# Fitting a minibinder to a Nocardia DUF4873 protein

How do you grip a surface that mixes charge with grease? At this site on a DUF4873 domain-containing protein from Nocardia, the strands display acidic, basic and aromatic side chains, while the loops offer isoleucine, proline and tryptophan. Covering nonpolar groups can pay, but burying a charge without a partner costs energy. Every structure and binding effect here is computed, not measured.

The target, possibly one domain of the protein: MRRHGRPKPHHFDITVAADRHPDHDYTGPAVLDLPGAEYSVLATLTGHLDPIDGRYHWYGRLDPTETTTLPEPTRASAFLVLPGREPAAAHLTERDPWGNLRVTGIGTPPFALEA

Our starting binder, 73 residues with two helices: NRRREILKEIYYELEDLIEVYKGPYRYYRNKRERLEAAGLGAAEVEEIARRYKYIIIELRILKAIVRFIAANQ

Modelled complex:
């Protein structure tokens, strides 16, 4: 199981970041489903089980795959849909300096969790 | 270019680290609030929450620095 190189969240120890793997839990096509519009994106996603709240937290970025502009983040309902999987409720939080959108969610992620 | 890709990687790693610390921060902040509402001492829980808060603040400062450097490429 090489995809779980996340830092230990309960430690104030910066060296945990040095154990991080370059791989993400999912890199591939996805659909960003917004009210009134759907966008084909390249999603790069990861996450962790938070031992404090007992819930899975997932997050990552969405890159545009064709035309130049994804929408500005709003409070509107969003879903992220990976090929062949159920839509996952998502929040768009900000646009980064490279024009990609930051996405987060809590609960069942849009990608398969490895055991 | 190579420098831009390295800055991009660092930026996303900082974002991911911030997500890791948000959970513990919110948990202990809420616990402090519950203890205070019950009239109980909350100093130890408050100190734990404060430590997580400052980790997040420092990561956000680093992220802002990387954003600034990237904008000047």
């Amino acid at each position: 199981m090489r995809r779980h190189g996340r830092p230990k969240p309960h430690h104030f120890d910066i060296t945990v970041a040095a154990d991080r793997h370059p791989d993400h839990d999912y890199t591939g096509p996805a659909v960003l489903d917004l009210p009134g519009a759907e966008y084909s994106v390249l999603a790069t996603l990861t996450g962790h089980l938070d031992p404090i709240d007992g819930r899975y937290h997932w997050y990552g970025r969405l890159d545009p795959t064709e035309t130049t502009t994804l929408p500005e983040p709003t409070r509107a309902s969003a879903f992220l849909v990976l090929p062949g999987r159920e839509p996952a409720a998502a929040h768009l939080t900000e646009r980064d300096p490279w024009g990609n959108l930051r996405v987060t969610g809590i609960g069942t992620p849009p990608f398969a969790l490895e055991a | 270019n190579r420098r831009r890709e390295i800055l991009k990687e660092i930026y996303y790693e900082l974002e991911d680290l911030i997500e890791v610390y948000k959970g513990p921060y919110r948990y202990y902040r809420n616990k402090r609030e519950r203890l205070e509402a019950a009239g109980l001492g909350a100093a130890e829980v408050e100190e734990i929450a404060r430590r997580y808060k400052y980790i997040i603040i420092e990561l956000r400062i680093l992220k802002a620095i990387v954003r600034f450097i990237a904008a000047n490429q």

Each step mutates the binder, working from the running best.

## 1. K8F + E15D + K63R

Judged against the running best, K8F + E15D + K63R has a looser predicted hold. Originally, Lys8 rests on the target's Trp98, while Glu15 and Lys63 form salt bridges with its Arg102 and Glu94, respectively. The variant has no reliable pose, so we cannot assign blame. We keep the starting design.

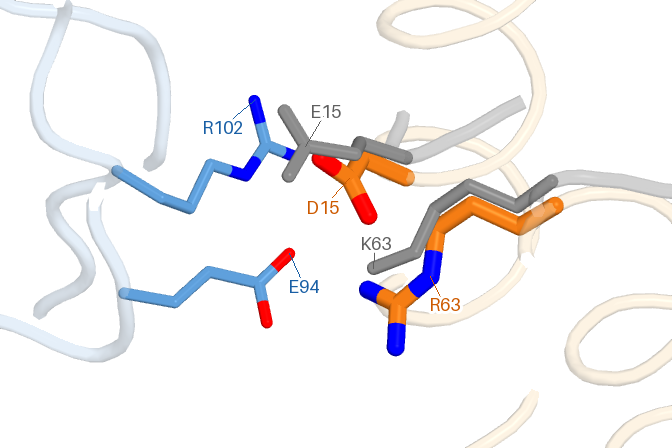
E15D and K63R near the target's Glu94 and Arg102, with old side chains gray, new ones orange and target residues blue. Dashes in these pictures mark polar contacts in a single prediction; the text goes by what most predictions agree on, which may be fewer bonds.

## 2. E9R + E15S

We assess E9R + E15S, and the binder is predicted to outperform the running best. Position 9 makes no steady contact either way. Ser15 gives up the salt bridge to the target's Arg102 but keeps its packing and backbone hydrogen bond there. Removing the glutamate plausibly relieves repulsion from the target's Glu94, which, in a shifted pose, now engages the binder's Tyr11 and Arg67. Both mutations carry forward.

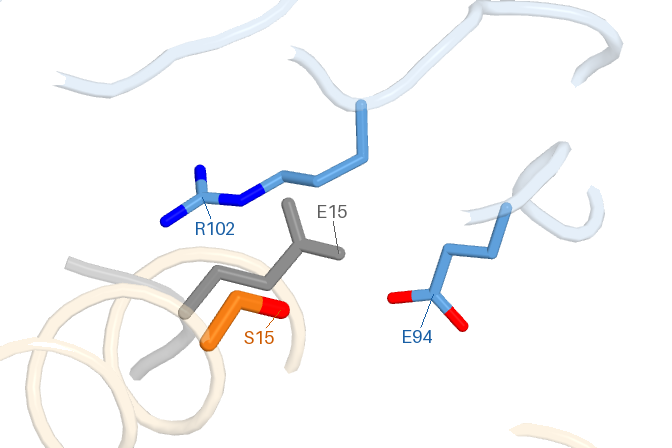
E15S beside the target's Glu94 and Arg102.

## 3. D16N + G23T + K31L

With D16N + G23T + K31L in place, the binder appears in the model to match the running best. Asn16 reduces a salt bridge with the target's Arg102 to a hydrogen bond. Thr23 reaches the target's Asp50, Ile52 and Asp53, where glycine only grazed Asp50; position 31 stays off the interface. Loss and gain may cancel, and we keep nothing.

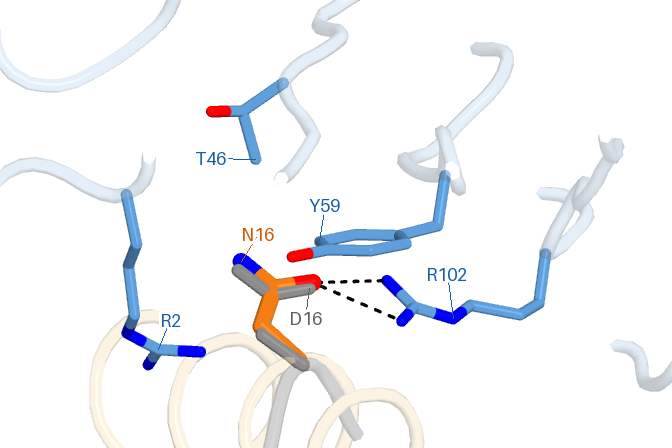
D16N near the target's Tyr59 and Arg102.

## 4. R9E + L40M

In silico, R9E + L40M should leave affinity about unchanged. Neither position, on the first helix and in the binder's loop, steadily touches the target before or after. The running best stands.

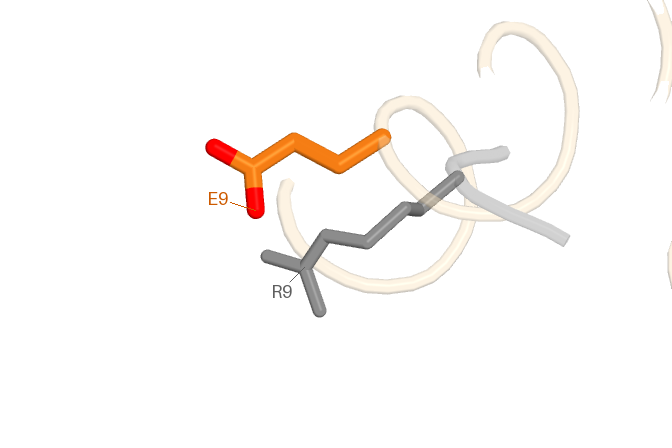
R9E, with no target residue close enough to draw.

## 5. R34Y + A71E

The computed hold of R34Y + A71E is neither firmer nor looser. Position 34 remains off the interface. The pose shifts, with Glu71 brushing the target's Pro97 and the binder's Ala70 settling against it. Neither mutation is adopted here.

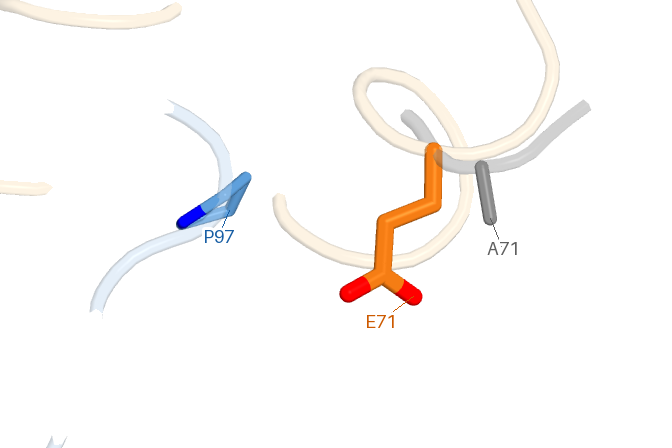
A71E near the target's Pro97.

## 6. D16E + I48V + A70R

Assessed computationally, D16E + I48V + A70R performs like the running best. The longer Glu16 still lies against the target's Tyr59 but loses the bridge to Arg102. On the second helix, Arg70 adds a hydrogen bond to the backbone of the target's Pro97, perhaps compensating. Position 48 makes no steady contact. We leave these behind.

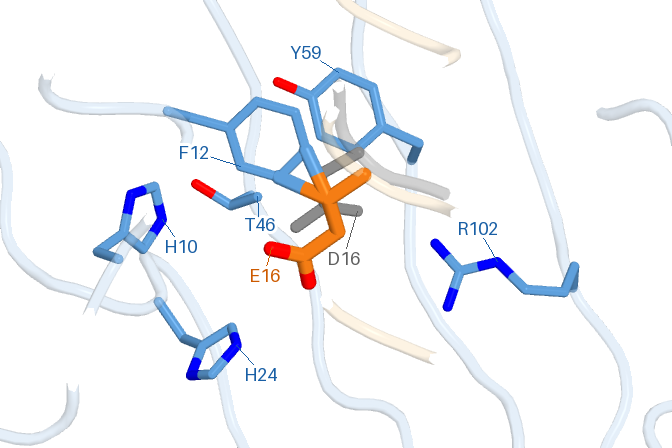
D16E near the target's Tyr59 and Arg102.

## 7. G23L + Y27W + R67A

With G23L + Y27W + R67A, predicted binding matches the running best. Leu23 covers the target's Asp50, Ile52 and Asp53, and Trp27 meets Ile52 as tyrosine did. But Ala67 surrenders arginine's polar links to the target's Glu94 and Arg95. This looks like another trade, and the running best stays.

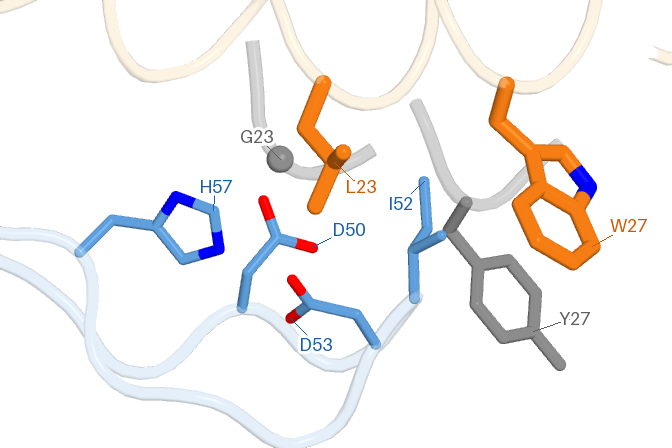
G23L and Y27W by the target's Asp50, Ile52, Asp53 and His57.

## 8. A71E

In silico, A71E alone should raise affinity. Glu71, near the end of the second helix, only skims the target's Pro97, but the binder's Ala70 gains contact with that proline, and its Tyr27 with the target's Asp53. The benefit may be indirect; the contacts don't explain its absence alongside R34Y. We carry A71E forward.

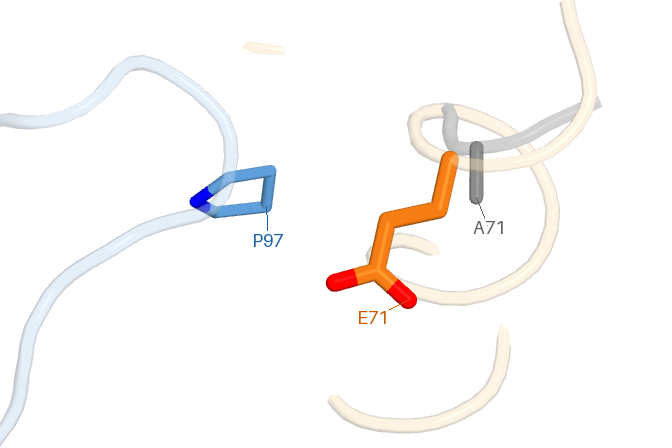
A71E beside the target's Pro97.

## 9. P24L

Judged against the running best, P24L has a far looser predicted hold. Pro24 sits against the target's Ile52; with leucine, no trustworthy pose emerges. Both are nonpolar, so proline's compact shape or its influence on the helix probably matters. Proline stays.

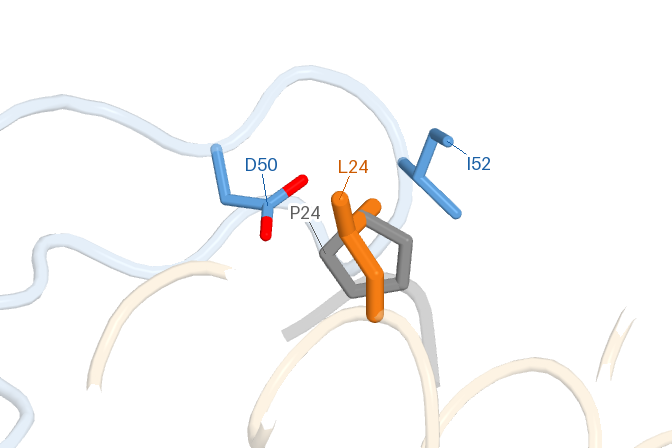
P24L laid onto the earlier pose, near the target's Asp50 and Ile52.

## 10. R9E + D16N

We assess R9E + D16N, and the binder is predicted to fall far short of the running best. Position 9 had no steady contact, whereas Asp16 paired with the target's Arg102. Losing that charge is a reasonable suspect, but there is no dependable pose to inspect. We discard both.

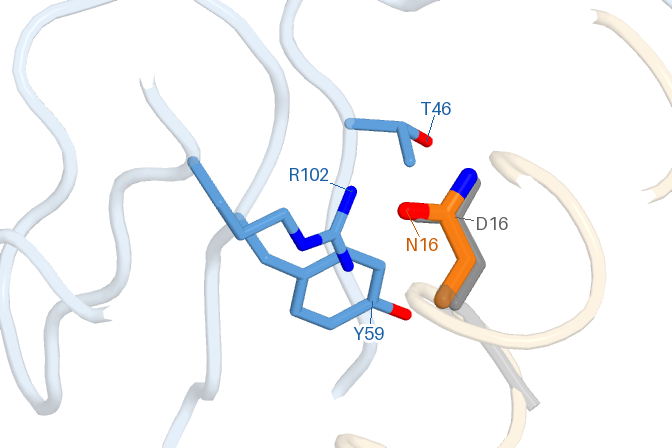
D16N laid onto the earlier pose, near the target's Tyr59 and Arg102.

## 11. D16N + K31L + R34Y

With D16N + K31L + R34Y, the modelled binder appears to underperform the running best. Asn16 again offers the target's Arg102 only a hydrogen bond, and positions 31 and 34 touch nothing steadily. Unlike step 3, there is no new side chain at 23 to compensate, which may explain the difference. None is retained.

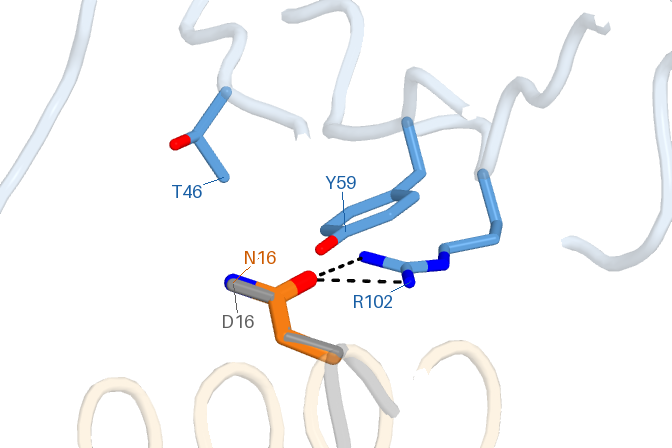
D16N with the target's Thr46, Tyr59 and Arg102.

## 12. L7M + K8Y + S15Y

In silico, L7M + K8Y + S15Y should lower affinity sharply. Leu7 and Lys8 bordered the target's Trp98, and little Ser15 fitted against its Arg102. Aromatic rings might crowd these places, though without a credible pose that remains a guess. The running best stands.

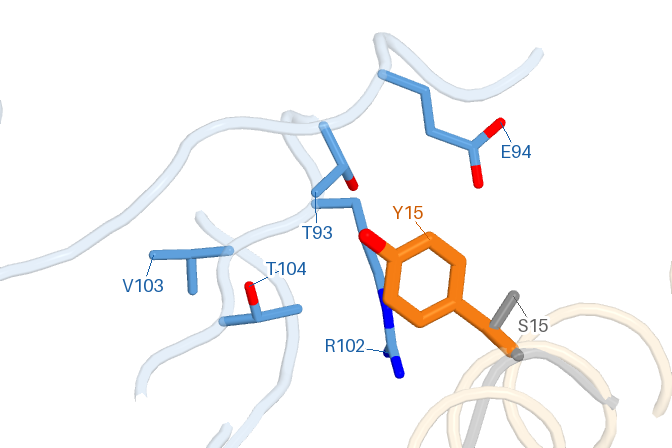
S15Y laid onto the earlier pose, near the target's Glu94, Arg102 and Thr104.

## 13. L7N + A70R + E71Q

The predicted hold of L7N + A70R + E71Q is looser than the running best's. Asn7, like leucine, hardly reaches the target's Trp98. Arg70 bonds to the backbone of the target's Pro97, but the binder's positions 70 and 4 both leave Trp98, and Gln71 has no steady contact. Arg67 also loses its bridge to the target's Glu94. These losses seem to outweigh the new bond, so we keep nothing.

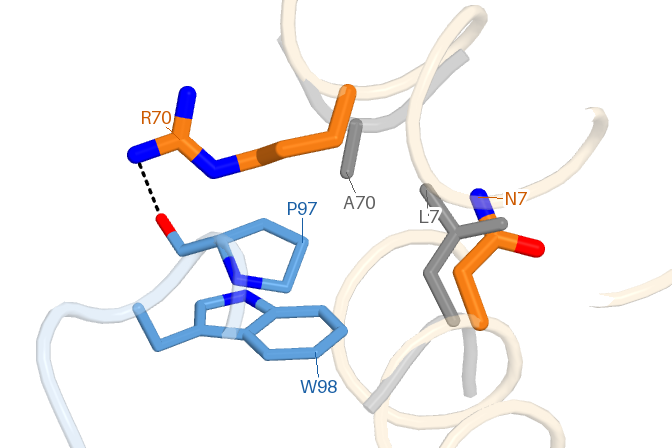
A70R and L7N by the target's Pro97 and Trp98, with the old binder laid onto the new pose.

## 14. Y11W + G23I + K31L

Assessed computationally, Y11W + G23I + K31L far outperforms the running best. Trp11 forfeits tyrosine's hydrogen bond to the target's Glu94 but lays a broader ring against Asp96, Pro97 and Trp98, and the binder's Leu7 now joins it on Trp98. Ile23 presses against the target's Asp50, Ile52, Asp53 and His57, where glycine made glancing contact at most. Leu31 stays off the interface. Better nonpolar packing in both places is the likely reason, and all three carry forward.

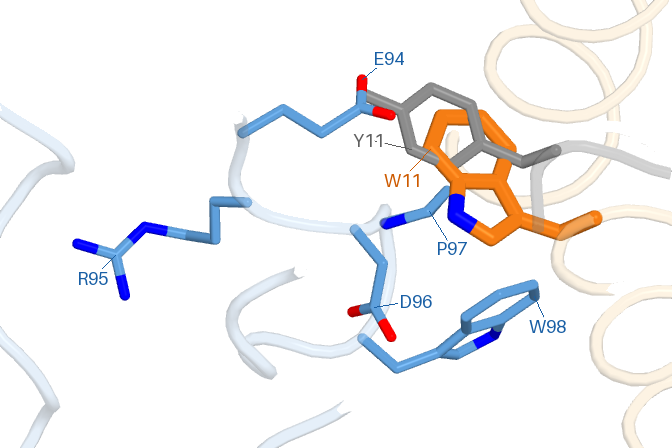
Y11W against the target's Glu94, Asp96, Pro97 and Trp98.

## 15. W11Y + R34Y

With W11Y + R34Y, the binder is predicted to fall far below the running best. Tyr11 touches the same target residues as tryptophan, but the binder's Leu7 leaves the target's Trp98, and its Ile23 and Pro24 lose contacts around Ile52 and Asp53. Position 34 remains uninvolved, so the smaller ring is the likelier cause. Tryptophan stays.

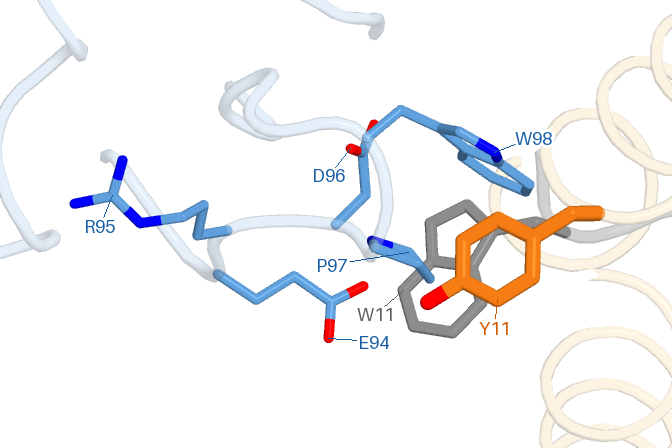
W11Y by the target's Asp96, Pro97 and Trp98.

## 16. R9E + D16N

In silico, R9E + D16N should greatly lower affinity in this background too. Here we have a pose: the bridge to the target's Arg102 becomes a hydrogen bond, and the binder's Glu19 leaves the target's Tyr59. Position 9 still makes no steady contact, and R9E was tolerated in step 4, so suspicion falls on Asn16. Both are dropped.

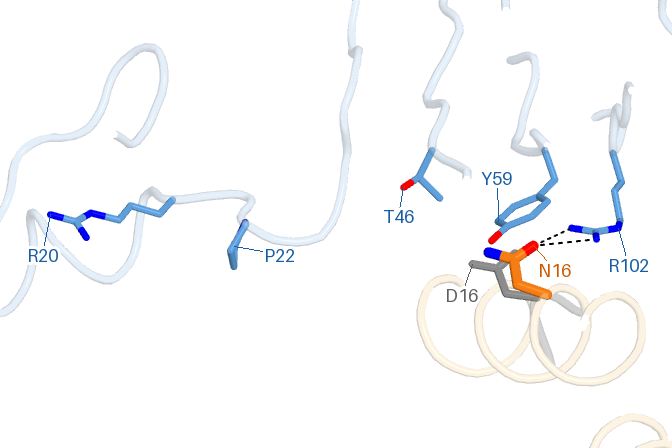
D16N near the target's Arg20, Tyr59 and Arg102.

## 17. W11Y + D16N

Judged against the running best, W11Y + D16N has a much looser computed hold. The packing losses of step 15 return, now without R34Y, which strengthens the case for Trp11. Asn16 also forgoes the bridge to the target's Arg102, so we cannot apportion the damage. We keep neither.

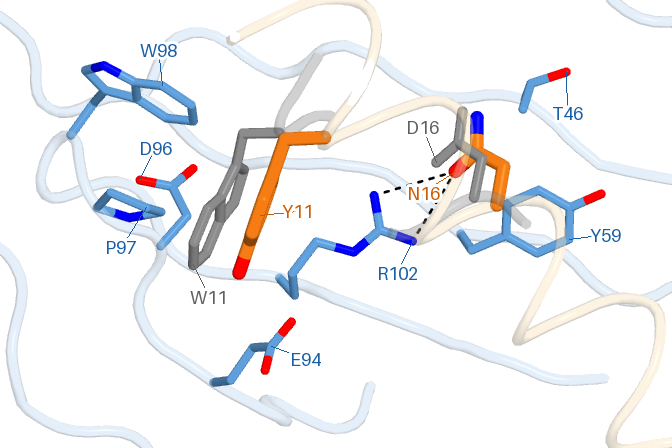
W11Y and D16N with the target's Tyr59, Pro97, Trp98 and Arg102.

## 18. D16W + P24W

We assess D16W + P24W, and the binder is predicted to underperform the running best by a wide margin. In a shifted pose, Trp16 abandons the target's Tyr59 and Arg102 for its Arg20, and Trp24 loses the target's Ile52. The binder's Glu19 takes over the Arg102 bridge, evidently without rescuing the fit. Both rings are probably too bulky here, and neither is kept.

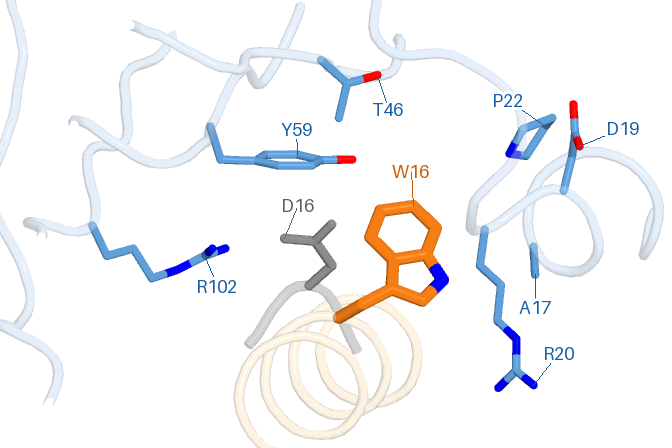
D16W near the target's Arg20, Tyr59 and Arg102.

## What this target wants

The overall best comes from step 14. It carries E9R, Y11W, E15S, G23I, K31L and A71E, and is predicted to bind far better than the start, with a confidently modelled interface.

Its sequence: NRRREILKRIWYELSDLIEVYKIPYRYYRNLRERLEAAGLGAAEVEEIARRYKYIIIELRILKAIVRFIAENQ

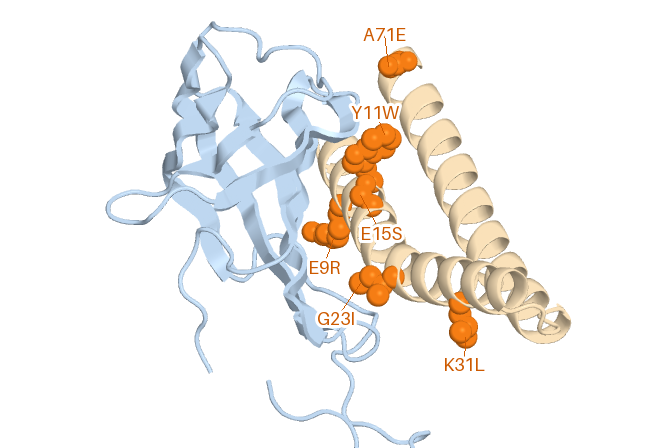
The final complex, with the target pale blue, the binder pale orange and side chains that differ from the start as orange spheres.

The predictions favor nonpolar packing on both target loops. Against the target's Pro97 and Trp98, that means tryptophan at binder position 11, supported by Arg4, Leu7, Lys8 and Ala70. Around the target's Ile52, it means isoleucine at 23, beside Pro24 and Tyr27, though Ile23 was never tested alone.

Between those loops, they favor well-placed polar groups: small, neutral serine at 15 and aspartate at 16 facing the target's Arg102, Tyr12 bonding to its Asp96, Lys63 pairing with its Glu94, and Arg67 reaching the backbone of its Arg95. Glutamate at 71 helps, perhaps indirectly.

They caution against replacing Pro24, shrinking Trp11 or crowding positions 8, 15 and 16 with rings. Giving up the Asp16 salt bridge at best breaks even, and only when new contacts appear elsewhere.